# Reading an antibody interface on a bacterial HIT protein

The starting design is an antibody Fv that sits against a bacterial HIT domain-containing protein, mainly on a short helix and the loops near its N-terminus.

Target: MDCLFCKIVAKDIPSQTIVETDHVIVIPDIAPKAKVHVLAIPKQHLVTFTDFTDDTKSIMGELTMAVKQAVQQLGIAESGYKVIVNNGRDGGQAVPHLHMHVLGGERVKGVT

Starting design: VH: EVQLVESGGGLVKPGGSLKLSCAASGFTFSDYYMSWVRQTPEKRLEWVAMIDPKGDKTYYPDSVKGRFTISRDNAKNTLYLQMSSLRSEDTAMYYCARLDALGAADYWGQGTLVTVSA VL: DIQMTQSPASQSASLGESVTITCLASQTVVIPLAWYQQKPGKSPQLLIYAASRLADGVPSRFSGSGSGTKFSFKISSLQAEDFVSYYCQQSFNTPFTFGGGTKLEIK

Predicted starting complex, target first:
Amino acid sequence: MDCLFCKIVAKDIPSQTIVETDHVIVIPDIAPKAKVHVLAIPKQHLVTFTDFTDDTKSIMGELTMAVKQAVQQLGIAESGYKVIVNNGRDGGQAVPHLHMHVLGGERVKGVT
Amino acid sequence: EVQLVESGGGLVKPGGSLKLSCAASGFTFSDYYMSWVRQTPEKRLEWVAMIDPKGDKTYYPDSVKGRFTISRDNAKNTLYLQMSSLRSEDTAMYYCARLDALGAADYWGQGTLVTVSA
Amino acid sequence: DIQMTQSPASQSASLGESVTITCLASQTVVIPLAWYQQKPGKSPQLLIYAASRLADGVPSRFSGSGSGTKFSFKISSLQAEDFVSYYCQQSFNTPFTFGGGTKLEIK
């Protein structure tokens, strides 16, 4: 499969794993936009939110729990962080595999 | 300071065997994918092996698969390359390399020369 | 296997000029594309990773761009120490493959 994140999940491409669960991997973003910038990635290949079904909806909970573990480990749980999911071309999704950006460690600019 | 120091190169006859070592220091060795890259006399760079941090998965190009074995001893901070059935085409400078995210080699050793000739 | 075709094999230029080196991939490379510098008698050093990101300590006159199958590496305002060899490498598919290299020579 030519999916970058699937290859990272398979360990065929190197990464620095921050958190790994049965269903999720959390790795640093290679081009960080904040002092802390990580990606929470489901091991199952889903592309956007519209790919969820009743059978796969629990993956969102697994992503949430992995983000919780990651922000605690990275020391940004109390100071706060932004979670962004880019969906499709107009949402700015560069890799067509669902991933959550987690940004913190400083004031994260943008909506609000 | 990150250091990678290769050793074990030398002159060997075709069909022979040789084991290279790479002593690592200045970083947590067991956290990193490691790789061997060789440079031929024509100055071409060729990736020849990769190993994950635990030593559970190894990767090779077809040109060396079955003849070369990468391994690591994380207690000794040492990377190895066992080479067998050597051919004249294997003559090269062999570099130990540390891989960062996405497989870029961010640190290289000085290299150890392997010459395969009759 | 992904083959990397690097051009030119050699290039002459003067101090202060800009040069561009190209790598063409035989298949799509999604992000993991690196550029290395190698001085005579030394091992390679990483300059660019993820196609466009500068490695730590690398001067801003070096840049990388491109996606898919075409990748470019540019040196702006050439310095005397830049007249050495350069290589691209993809690390998207094993085997991870290098371009053939470019030797940059002072005119």

Numbering runs sequentially along each chain. Binder residues carry VH or VL, and all others belong to the target. VH hydrogen-bonds along Ala10, Lys11 and Asp12, both chains surround Pro14, and VL covers Asp2, Leu4, Lys7, Ile30 and Ala31.

All structures and binding changes here come from computation, not from laboratory measurement. Each variant is compared with the parent sequence, the best design up to that point.

## The aromatic contacts and their neighbours

Problem: VL Phe92 lies against Asp2, Leu4 and Lys7, and its backbone hydrogen-bonds to Lys7. What does VL F92V do?

Solution: Predicted binding is far weaker, and the model cannot place the binder reliably. Valine is hydrophobic too, but probably too short to cover the ring's patch.

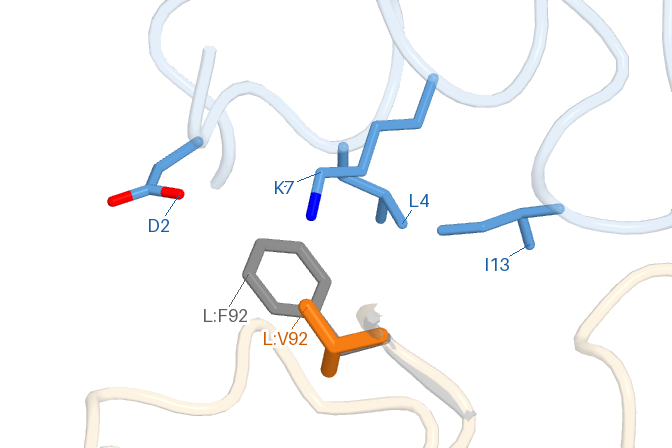
VL F92V laid onto the parent's pose near Asp2, Leu4, Lys7 and Ile13, with the old side chain gray, the new one orange and target residues blue. The close-ups each come from a single predicted structure, whose polar contacts are dashed; some don't hold up in repeat predictions, and the text doesn't count them.

Problem: VH Tyr33 and VH Tyr59 hydrogen-bond to the Lys11 backbone, the first also touching Pro14 and the second bonding to Asp12. VL Asn93 bonds to Lys7, beside VL Phe92. How does VH Y33G + VH Y59H + VL F92K + VL N93W fare?

Solution: It comes out far behind in the prediction, with no dependable pose. Several hydrogen-bonding groups and rings change together, so no single substitution can be blamed.

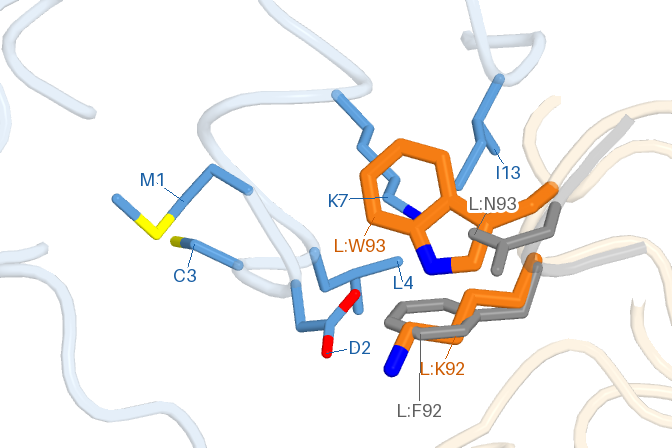
VL F92K + VL N93W laid onto the parent's pose near Asp2, Leu4, Lys7 and Ile13.

Problem: VL Pro32 rests against Leu4. What follows from VL P32L?

Solution: The modelled interaction gets much weaker, and the docking becomes uncertain. Proline may hold CDR-L1 in shape, or leucine may simply crowd the site.

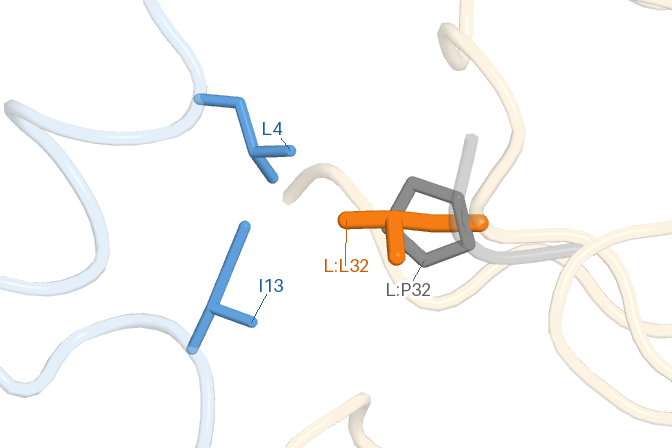
VL P32L laid onto the parent's pose near Leu4 and Ile13.

Problem: VL Tyr49, a framework residue, touches Ile30. What if it changes along with the rings at Lys11 and Leu4, in VH Y33V + VH Y59R + VL Y49L + VL F92L?

Solution: Predicted binding is much weaker, without a trustworthy pose. Losing four aromatic side chains probably costs both packing and hydrogen bonds, in unknown shares.

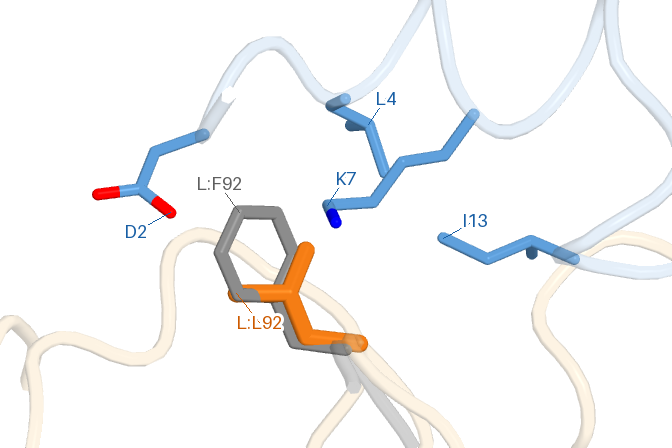
VL F92L with Asp2, Leu4, Lys7 and Ile13.

## CDR-H3 and the surroundings of Pro14

Problem: VH Leu102 nestles against Ile13 and Ile30 and makes a backbone-to-backbone hydrogen bond with Pro14. What is the effect of VH L102Q?

Solution: It is predicted to weaken binding greatly, leaving no settled pose. Glutamine could make the same backbone bond, so the likely problem is a polar amide between hydrophobic side chains.

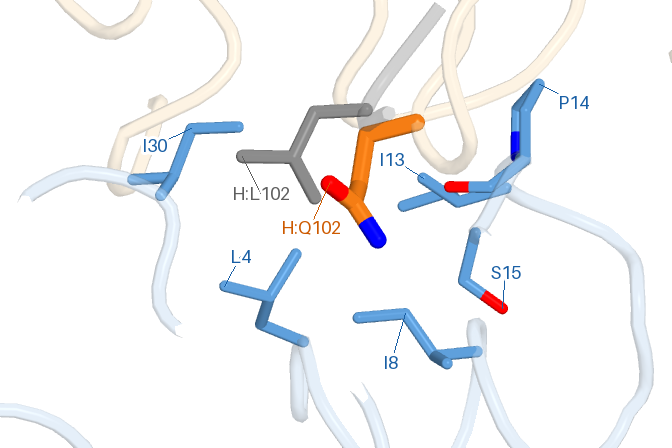
VH L102Q laid onto the parent's pose near Ile13, Pro14 and Ile30.

Problem: VH Ala101 only grazes Pro14, Ser15 and Ile30. How does VH A101Y compare?

Solution: Predicted binding is stronger, and this variant becomes the parent sequence. The tyrosine makes no consistent target contact, while VH Lys57 now leans on Lys11. The benefit may be indirect, through loop shape.

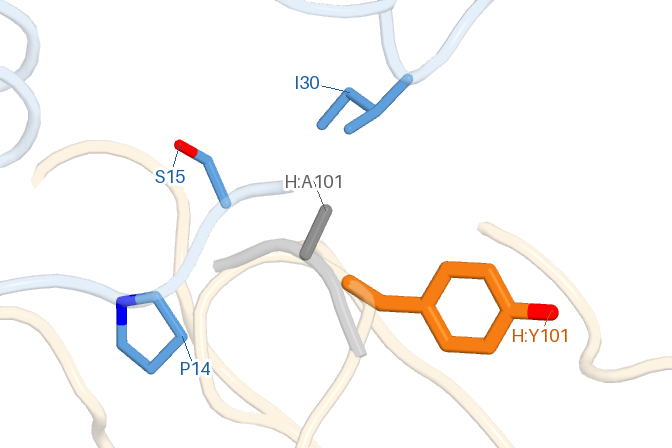
VH A101Y with Pro14, Ser15 and Ile30.

Problem: VH Gly103 brushes Pro14, and VL Tyr49 now only brushes Ile30. VH Tyr33 still bonds to Lys11, and VL Phe92 also reaches Ile13. What about VH Y33F + VH G103Q + VL Y49E + VL F92P?

Solution: The modelled interaction gets far weaker, and no reliable complex emerges. The lost hydroxyl, added bulk, new charge and missing ring are all plausible causes.

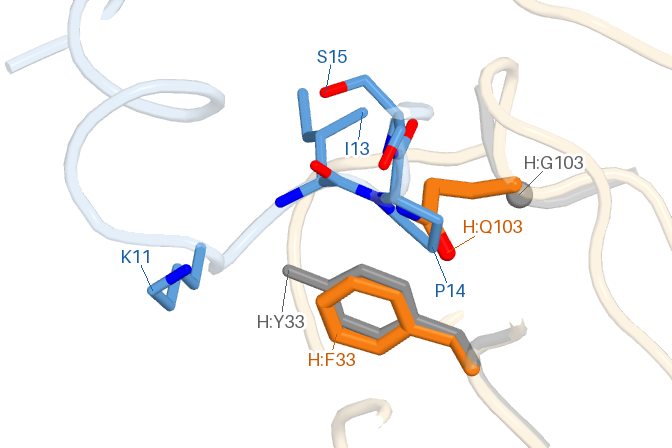
VH Y33F + VH G103Q laid onto the parent's pose near Lys11, Ile13, Pro14 and Ser15.

## Around Lys11 and Leu4

Problem: VH Ser30 and VH Tyr101 have no consistent target contact, VH Asp52 grazes Lys11, and VL Phe92 covers its usual patch. What comes of VH S30K + VH D52T + VH Y101S + VL F92W?

Solution: The variant comes out ahead in the prediction, and all four substitutions carry forward. VL Trp92 covers Asp2, Leu4, Lys7 and Ile13, while VH Thr52 and VH Tyr33 gain packing against Lys11. VH Ser101 skims Pro14 and Ile30, VH Lys30 stays clear, and VL Ile31 and VL Pro32 lose their packing with Leu4. The larger ring and snugger fit around Lys11 may help, but neither is tested alone.

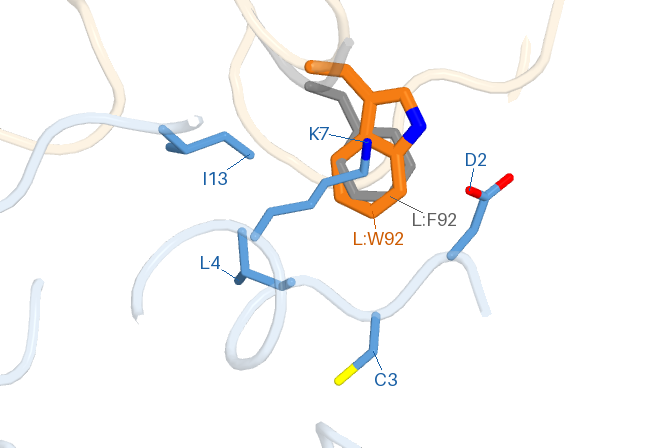
VL F92W with Asp2, Cys3, Leu4, Lys7 and Ile13.

Problem: VH Pro53 makes no lasting contact with the target. What does VH P53G do?

Solution: Predicted binding is weaker, even though VH Leu102 reaches Leu4 and the VL Trp92 backbone bonds to Lys7. The glycine makes no lasting contact either, so the cost may come from a floppier CDR-H2.

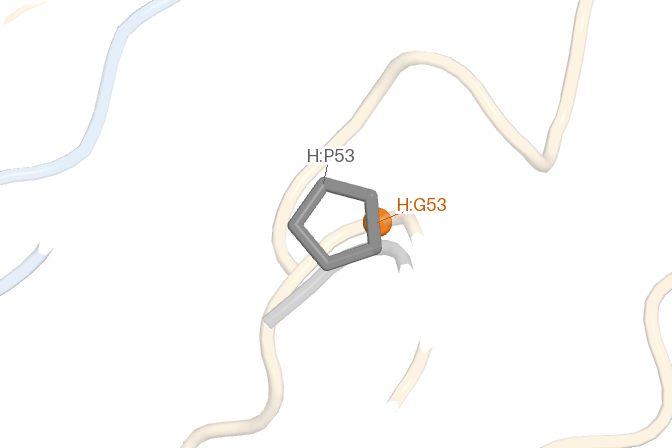
VH P53G, with no target residue near enough to be drawn.

Problem: VL Ile31 lightly touches Leu4 and Ile30. How does VL I31R fare?

Solution: Predicted binding is about the same, and the parent sequence stays. The arginine just reaches Ile30, and VL Arg53 loses its packing there. This edge position seems to contribute little.

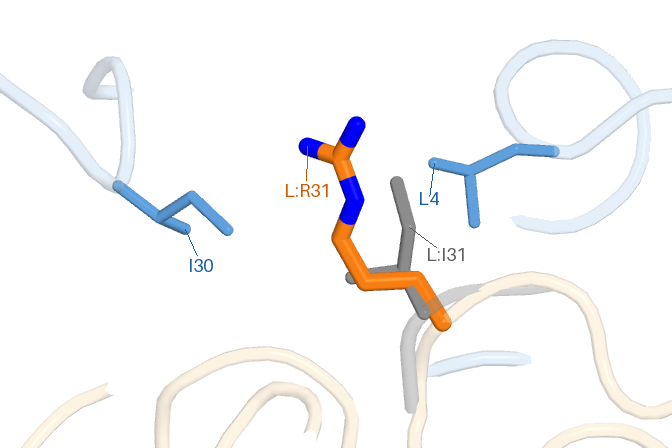
VL I31R with Leu4 and Ile30.

Problem: VH Asp56 just reaches Lys11. What happens with VH D56E?

Solution: The modelled interaction is essentially unchanged, so the substitution is not kept. The longer glutamate lies against Lys11 and forms a salt bridge, while VL Arg53 loses its packing with Ile30. Surface salt bridges often gain little over contact with water, which may apply here.

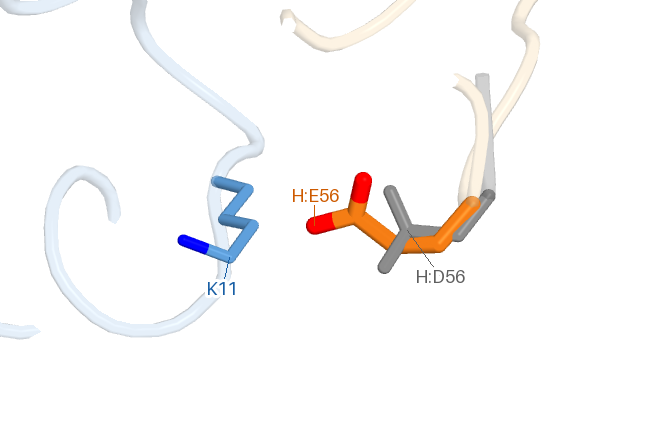
VH D56E with Lys11.

Problem: VL Val30 sits at the fringe of Leu4. What is the effect of VL V30D?

Solution: It is predicted to strengthen binding and joins the parent sequence. Aspartate touches Leu4 just as lightly, so the contacts do not explain the gain.

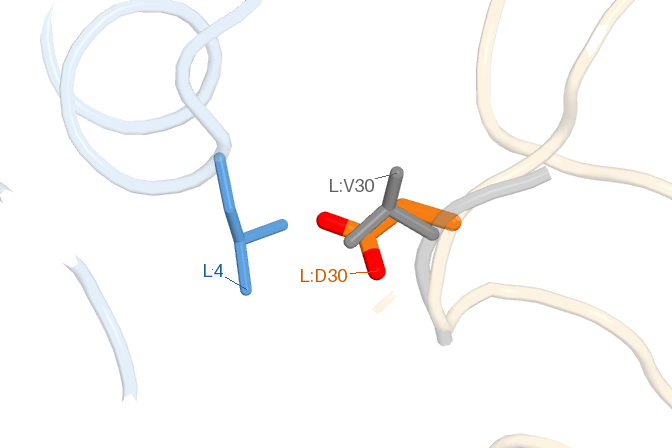
VL V30D with Leu4.

## Across the centre and rim

Problem: VH Leu102 holds its backbone bond to Pro14 and presses against Ile30. How does its isomer compare, in VH L102I?

Solution: It comes out behind in the prediction. Isoleucine keeps both contacts and adds Ile13. VH Asp31 and VH Tyr32 gain hydrogen bonds to Thr17 and Gln16, respectively, and VH Tyr33 meets Ser15. More contacts need not mean a better fit, and branching near the backbone may suit this loop poorly.

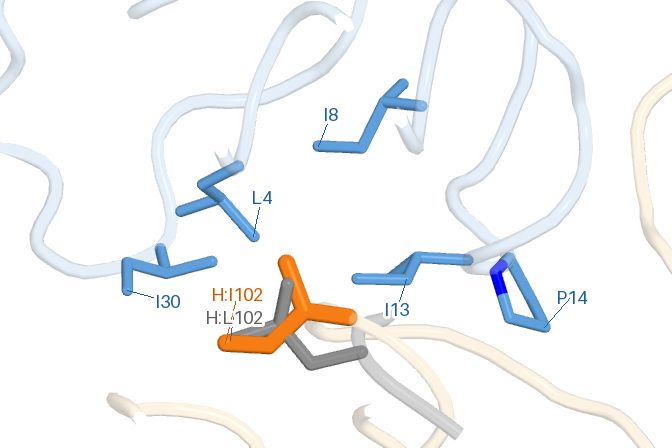
VH L102I with Leu4, Ile8, Ile13, Pro14 and Ile30.

Problem: VL Ile31 still skims Leu4 and Ile30, but now neighbours VL Asp30. What does VL I31R do in this setting?

Solution: Again predicted binding holds level, and the isoleucine stays. Arginine now lies against Leu4, but the position appears tolerant in either setting.

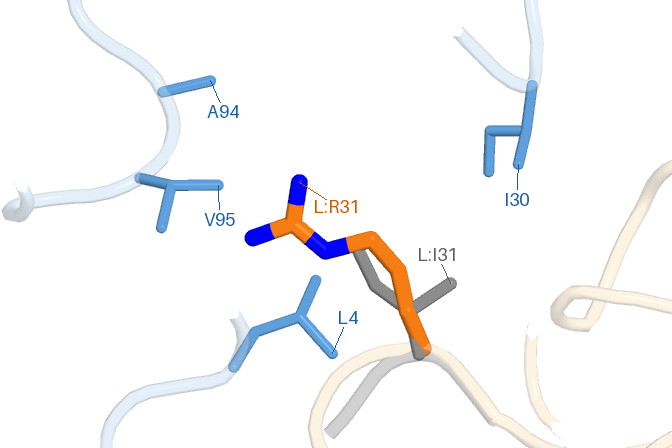
VL I31R with Leu4, Ile30, Ala94 and Val95.

Problem: VL Asn93 hydrogen-bonds to Lys7. What follows from VL N93S?

Solution: The prediction is about even, and the parent sequence stands. Serine only grazes Lys7, but the VL Trp92 backbone picks up a bond to it, perhaps compensating.

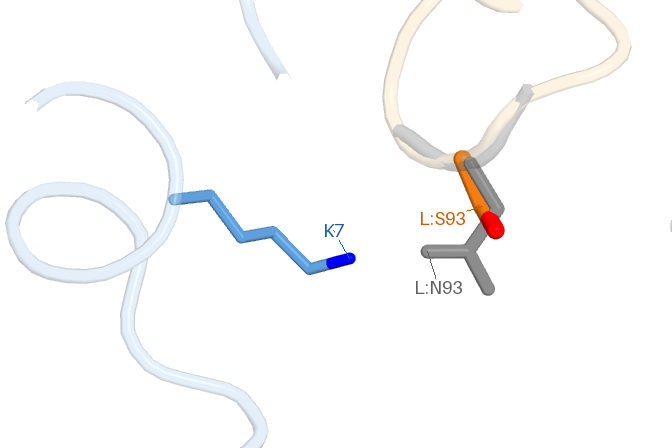
VL N93S with Lys7.

Problem: VH Tyr33 bonds to the Lys11 backbone and lies against Lys11 and Pro14. How does VH Y33R fare?

Solution: Predicted binding is far weaker, with the binder's placement uncertain. Arginine can donate hydrogen bonds, but probably cannot replace the ring against Pro14, and it puts positive charge beside a lysine.

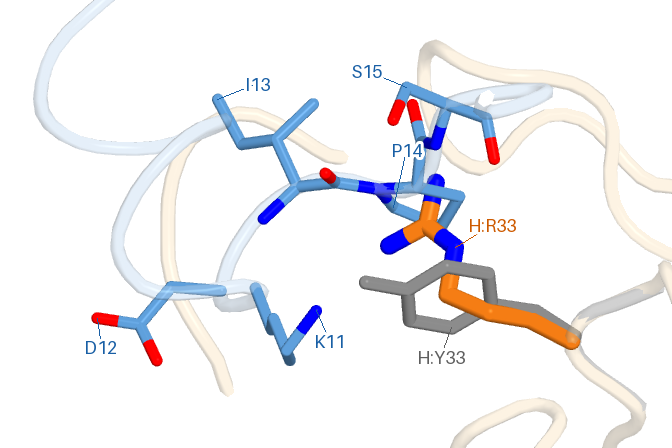
VH Y33R laid onto the parent's pose near Lys11, Asp12, Ile13, Pro14 and Ser15.

Problem: VH Gly103 makes glancing contact with Pro14. What happens with VH G103M?

Solution: The modelled interaction gets much weaker, and the model finds no convincing pose. There may be no room for a long side chain, or the loop may need glycine's backbone freedom.

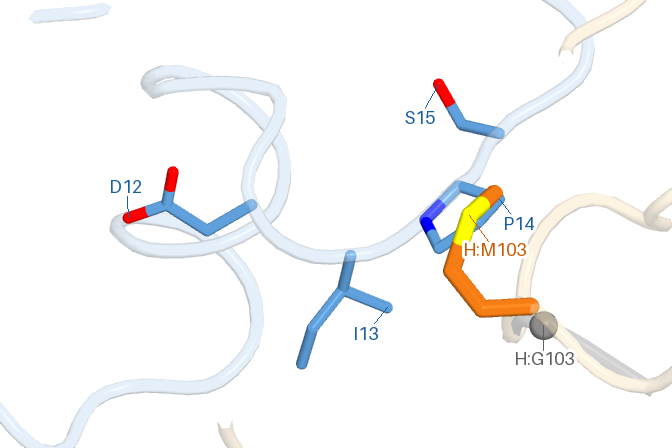
VH G103M laid onto the parent's pose near Asp12, Ile13, Pro14 and Ser15.

Problem: VH Asp31 brushes Gln16. What does VH D31E do?

Solution: Predicted binding hardly moves, and the substitution is left out. Glutamate also just brushes Gln16, so the extra length seems unimportant.

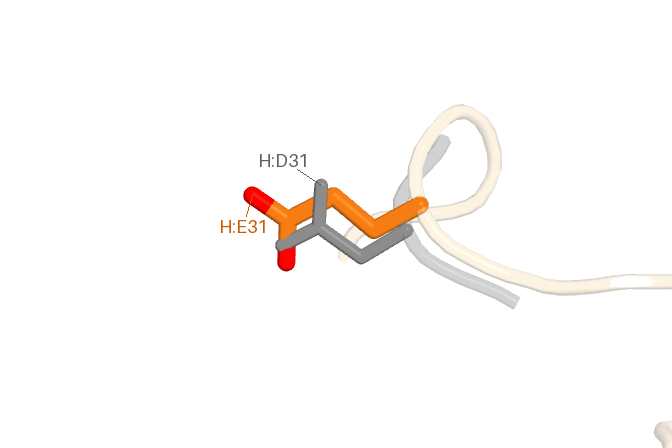
VH D31E, with no target residue near enough to be drawn.

## What the target wants

The best design differs from the start by VH S30K + VH D52T + VH A101S + VL V30D + VL F92W. Its predicted binding is far stronger, and its interface is modelled with confidence.

Final design: VH: EVQLVESGGGLVKPGGSLKLSCAASGFTFKDYYMSWVRQTPEKRLEWVAMITPKGDKTYYPDSVKGRFTISRDNAKNTLYLQMSSLRSEDTAMYYCARLDSLGAADYWGQGTLVTVSA VL: DIQMTQSPASQSASLGESVTITCLASQTVDIPLAWYQQKPGKSPQLLIYAASRLADGVPSRFSGSGSGTKFSFKISSLQAEDFVSYYCQQSWNTPFTFGGGTKLEIK

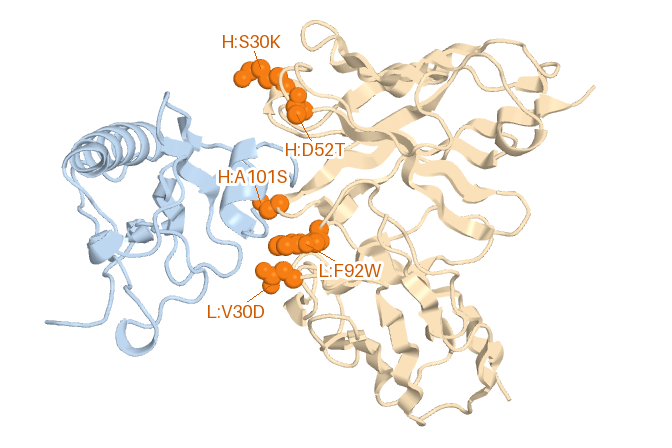
The whole final complex, with the target pale blue, the binder pale orange and side chains that differ from the start as orange spheres.

The predictions favor a large aromatic at VL 92, spanning Asp2, Leu4, Lys7 and Ile13. They favor tyrosine at VH 33 for Pro14 and the Lys11 backbone, and leucine at VH 102, bonded to Pro14 and resting against Ile30.

VH Met50, VH Leu99 and VL Phe96 complete the hydrophobic surround of Pro14, while VH Thr52, VH Lys57 and VH Tyr59 hold the stretch from Ala10 to Asp12. None of these is varied alone. At the rim, aspartate is favored over valine at VL 30, and VL 31, VL 93, VH 31 and VH 56 tolerate the replacements tried.

The predictions argue against shrinking VL 92, placing arginine at VH 33, or putting a polar or beta-branched residue at VH 102. They also favor keeping VL Pro32, VH Pro53 and VH Gly103, which probably shape their loops despite little direct contact with the target.